# Fitting a minibinder to a YchJ-like NTF2 domain

How can a small protein grip a surface where positive charge, negative charge and nonpolar patches lie side by side? That is the problem posed by this largely helical site on a bacterial YchJ-like middle NTF2-like domain-containing protein. All structures and binding outcomes here are computed predictions, and none comes from an assay.

The target sequence: MRTASTAERLMRSRFSAFAVHDAAYLLRSWHPSTRPEEIDFDPRLRWTRLEILGTTDGTPFHTEGTVEFRAHYTVRGEEGSQHENSRFARVDGAWVYVDAME

The starting 69-residue minibinder: QSKLSPRARRLLEAFLEDMERDDPAEAENIRKNIDSFADDEALFDYILGHYEFHGEPLSSPAFRAFLRE

Each mutant is compared with the parent sequence, meaning the best design so far. All changes are in the binder.

## E52K

What does reversing a charge in helix 3 do? Predicted affinity is far lower, and the change is dropped. E52 forms a salt bridge with target R9 and a hydrogen bond with target S5, whereas the mutant cannot be placed reliably. Lysine probably turns attraction to the arginine into repulsion.

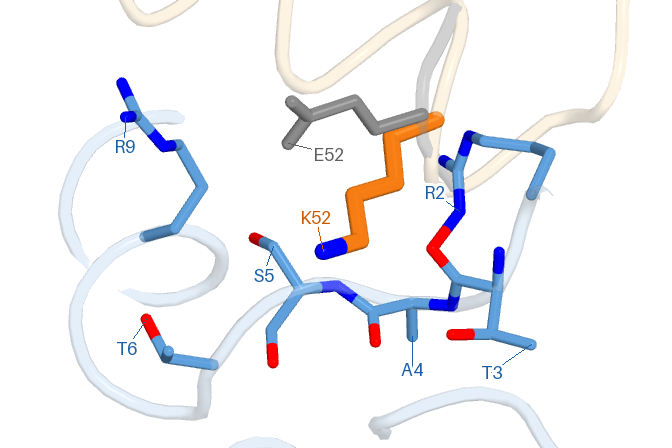
E52K overlaid on the parent pose near target S5 and R9, with the old side chain gray, the new one orange and target residues blue. In every panel, a dashed line is a polar contact in that particular model; the text follows the consensus of the predictions, so the two can differ.

## E52L

What about an uncharged leucine there? Predicted affinity is lower, so E52 stays. Leucine rests against target T3 but gives up both polar links, and binder E41 loses its salt bridge to target R12. Removing the negative charge seems to cost less than reversing it.

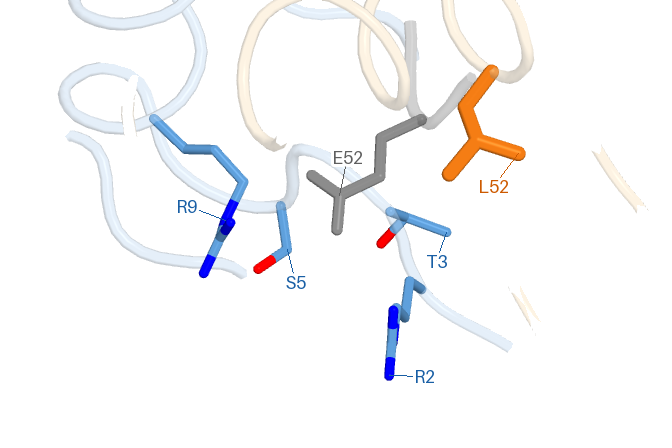
E52L beside target T3, S5 and R9.

## A38P

How does proline fare in the loop before helix 3? Predicted affinity is higher, and A38P enters the parent sequence. Like alanine, proline lies against target T48. Elsewhere, binder E26 gains contact with target A24 and a salt bridge to target R28, while binder I30 reaches target D22. Proline restricts the backbone, which may help position helix 2.

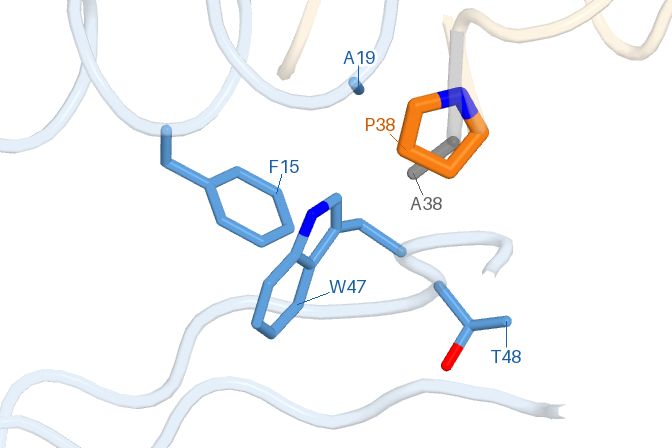
A38P beside target W47 and T48.

## F53G

What happens when helix 3 gives up an aromatic ring? Predicted affinity is about the same, and F53 is retained. The ring lies against target Y25, R28, S29 and A94, while glycine only grazes target R2, T3 and A4. A new backbone hydrogen bond between binder E52 and target T3 may compensate, but the contacts do not readily explain this tolerance.

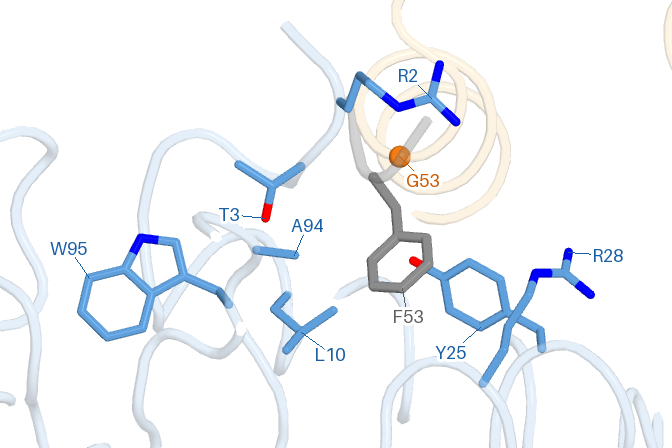
F53G among target T3, Y25, R28 and A94.

## H50Y

And tyrosine for a histidine in helix 3? This mutant has higher predicted affinity and becomes the parent sequence. Tyrosine keeps histidine's packing against target Y25 and adds a hydrogen bond to target R28, while binder H54 also settles against that target tyrosine. The longer side chain plausibly suits a spot offering both a ring and a hydrogen-bond donor.

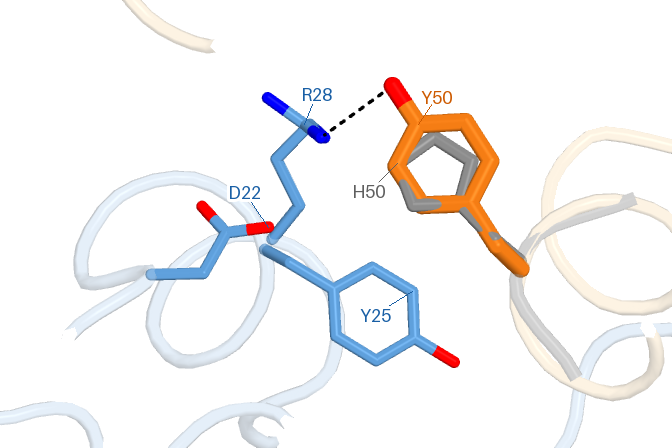
H50Y beside target D22, Y25 and R28.

## E26K

What follows from a charge reversal in helix 2? Predicted affinity is far lower, so the change is discarded. E26 sits near the like-charged target D22, but also touches target A24 and pairs with target R28. Lysine pairs with the aspartate instead, and binder I30, N33 and Y50 each lose packing. The link to R28 appears to be the more valuable one.

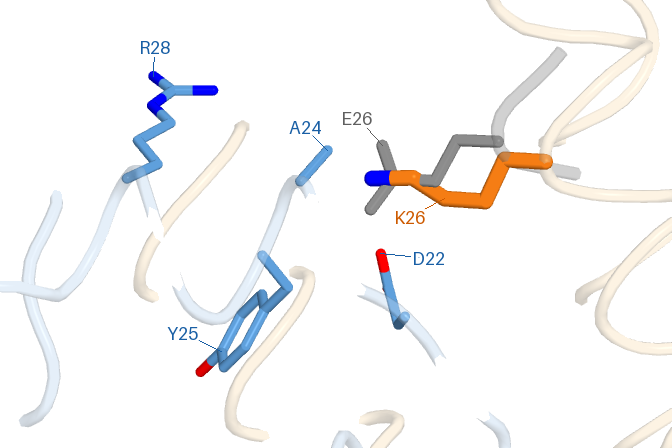
E26K beside target D22, A24 and R28.

## E26Q

How does a neutral amide compare? It gives lower predicted affinity, and E26 remains. Glutamine hydrogen-bonds to target D22 but lacks the salt bridge to target R28, and binder G49 and Y50 lose contacts with target Y25. Relieving repulsion apparently does not repay these losses.

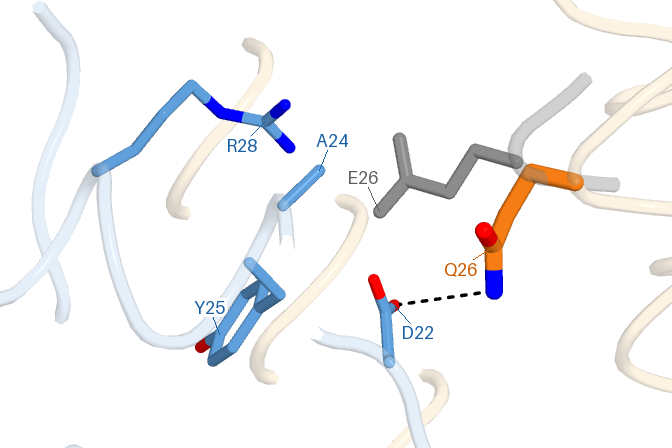
E26Q beside target D22, Y25 and R28.

## F37L

What if a loop phenylalanine becomes leucine? Predicted affinity is lower, and F37 is kept. Both touch target V20, and leucine also reaches target S16. However, binder Y50 loses its hydrogen bond to target R28, and binder E26 leaves target A24. The ring may help seat the wider interface.

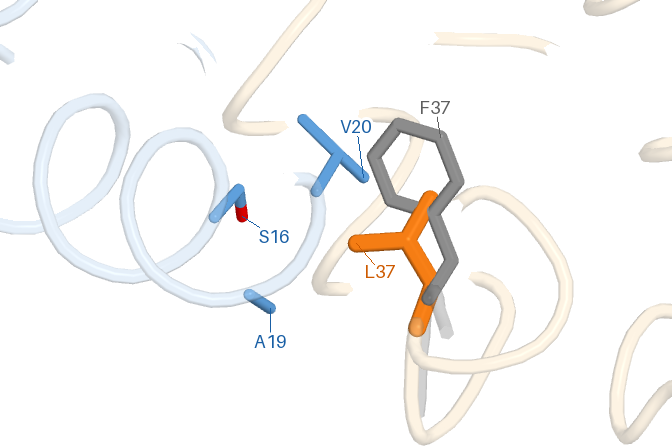
F37L beside target S16, A19 and V20.

## I30V, S36A and R64Q

What comes of changing helix 2, the following loop and helix 4 together? Predicted affinity is higher, and all three changes join the parent sequence. Valine keeps isoleucine's contact with target D22 and adds target V20. Serine rests against V20, whereas alanine only brushes that area. Position 64 has no lasting contact before or after. A better nonpolar fit around target V20 is plausible, but no single change can take the credit.

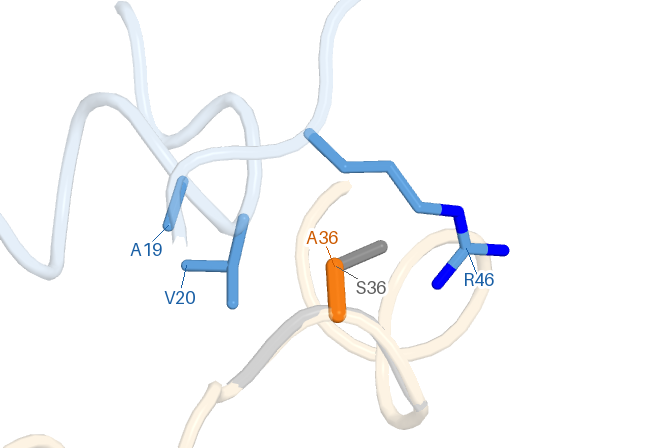
S36A beside target A19, V20 and R46.

## V30H, F37Y and Y50D

How do three more polar side chains fare? The mutant has far lower predicted affinity and is set aside. In the parent sequence, V30 and F37 cover target V20, while Y50 engages target Y25 and R28. No dependable pose emerges for the mutant. Disrupted nonpolar packing is a possible cause, though the changes cannot be judged separately.

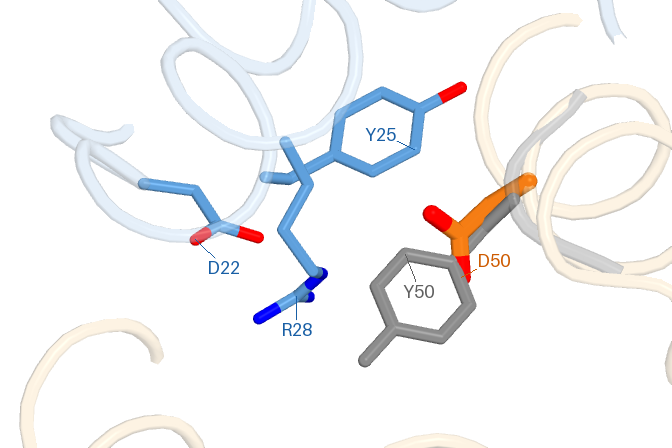
Y50D overlaid on the parent pose near target D22, Y25 and R28.

## D18E, E26Q and N29T

What if E26Q comes with two other changes in helices 1 and 2? Predicted affinity is lower, and none is kept. Position 18 makes no stable target contact, and position 29 only skims the surface, before and after. Glutamine hydrogen-bonds to target D22 and R28, but that arginine loses its salt bridges with binder D23 and E26. Binder V30 loses its packing too. Hydrogen bonds seem a poor substitute for the charge pairs.

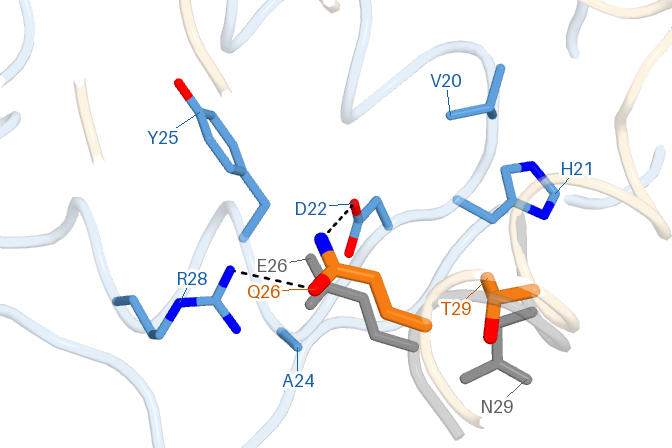
E26Q and N29T near target V20, H21, D22 and R28.

## E26Q in the updated parent sequence

What does glutamine do alone in this background? Predicted affinity is far lower, so E26 stays. Q26 hydrogen-bonds only to target D22, and both salt bridges to target R28 disappear along with binder V30's packing. The penalty is larger than in the earlier parent sequence, suggesting that context matters; D18E and N29T together appear to cushion it.

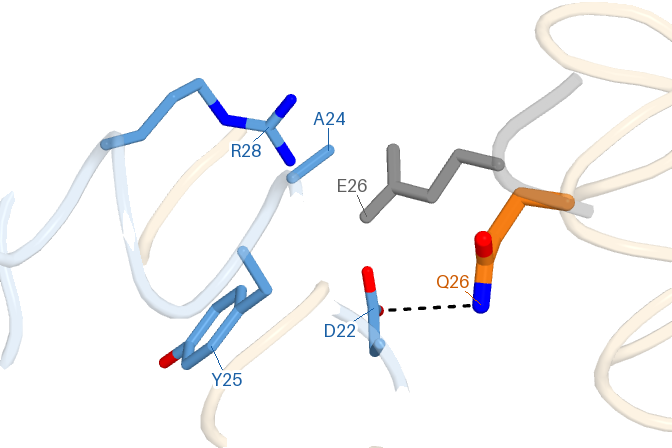
E26Q beside target D22, A24 and R28.

## R68A

Does trimming an arginine in helix 4 matter? Predicted affinity is essentially unchanged, and the parent sequence stands. Neither side chain makes lasting contact with the target, which probably explains the indifference.

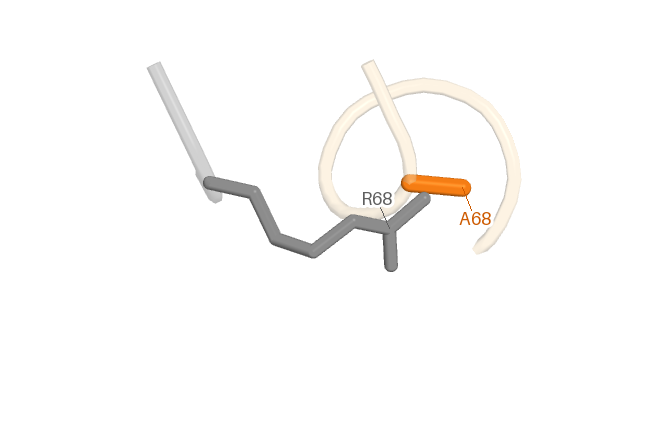
R68A, with the old binder overlaid on the new pose and no target residue near enough to draw.

## A36W

What does a bulky ring do in the loop? Much lower predicted affinity results, and A36 remains. Where alanine hardly reaches the surface, tryptophan contacts target F15, S16, A19 and V20 and hydrogen-bonds to the backbone of target W47. Yet binder D23, N33 and P38 lose contacts with target R28, H21 and T48, respectively. The ring may win its local contacts by displacing the rest of the binder.

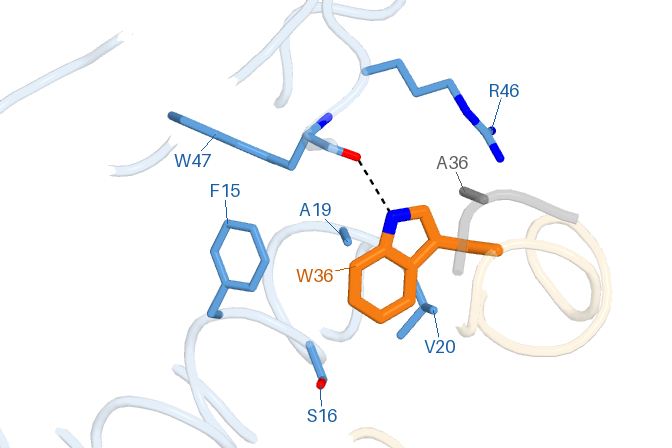
A36W among target F15, S16, A19, V20 and W47.

## E26T

How does a short polar side chain serve at position 26? Predicted affinity is lower, and the change is dropped. Threonine only grazes target D22, giving up glutamate's contacts with target A24 and R28. Binder D23's salt bridge and V30's packing also go. Threonine presumably lacks both the reach and the charge for this spot.

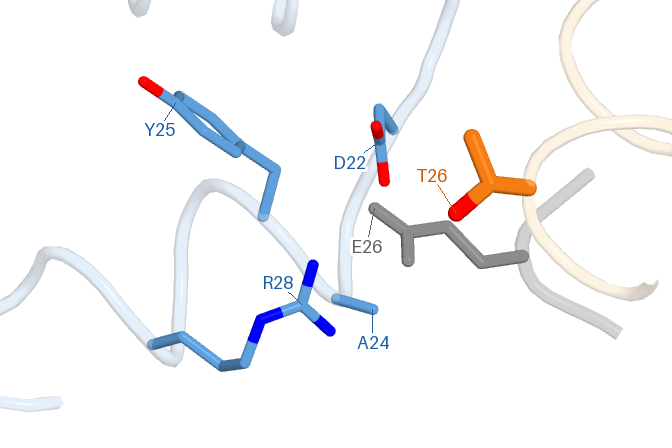
E26T beside target D22, A24 and R28.

## E26R

And a long, positive arginine there? Predicted affinity is far lower, leaving the parent sequence as it is. Like lysine, arginine pairs with target D22. Target R28 loses both acidic partners, and binder V30 its packing. New hydrogen bonds from binder N29 to the target backbone apparently cannot make up the difference.

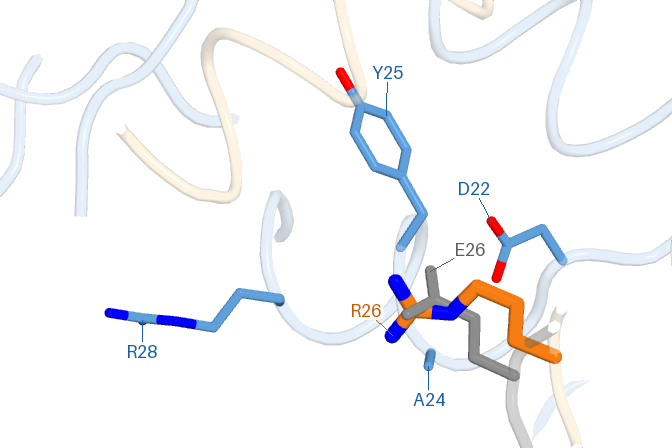
E26R beside target D22, A24 and R28.

## What the target wants

The best design carries I30V, S36A, A38P, H50Y and R64Q. Its predicted affinity is far higher than that of the starting design, and its interface is modelled with confidence.

Its sequence: QSKLSPRARRLLEAFLEDMERDDPAEAENVRKNIDAFPDDEALFDYILGYYEFHGEPLSSPAFQAFLRE

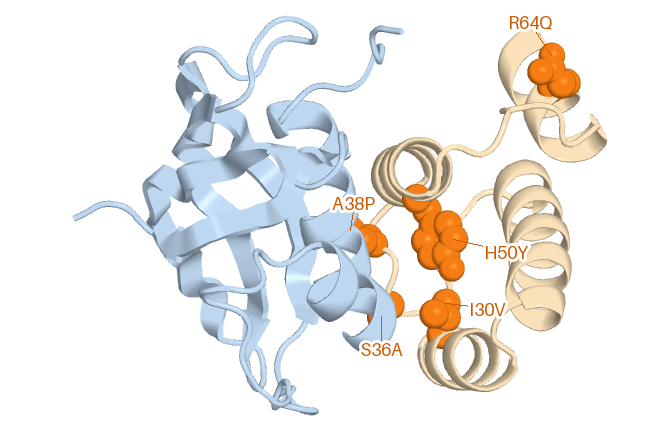
The whole complex, with the target pale blue, the binder pale orange and side chains that differ from the start as orange spheres.

The predictions favor acidic side chains facing the target's arginines: binder E52 at R9, E41 and D45 at R12, and D23 and E26 at R28. Of these, only E26 and E52 are tested directly. Every replacement there lowers predicted affinity, and positive ones lower it greatly, even when they pair with target D22.

Around target V20, the favored design has nonpolar V30 and aromatic F37, with a small residue at binder position 36, while P38 rests on target T48. At binder position 50, the predictions prefer tyrosine to histidine, combining packing on target Y25 with a hydrogen bond to target R28. Binder F53, despite its broad contact, tolerates glycine, and the distant R68 tolerates alanine.

The predictions argue against neutralizing or reversing the tested acids, replacing F37 with leucine, or putting a bulky ring at position 36, where added contacts come with losses across the rest of the interface.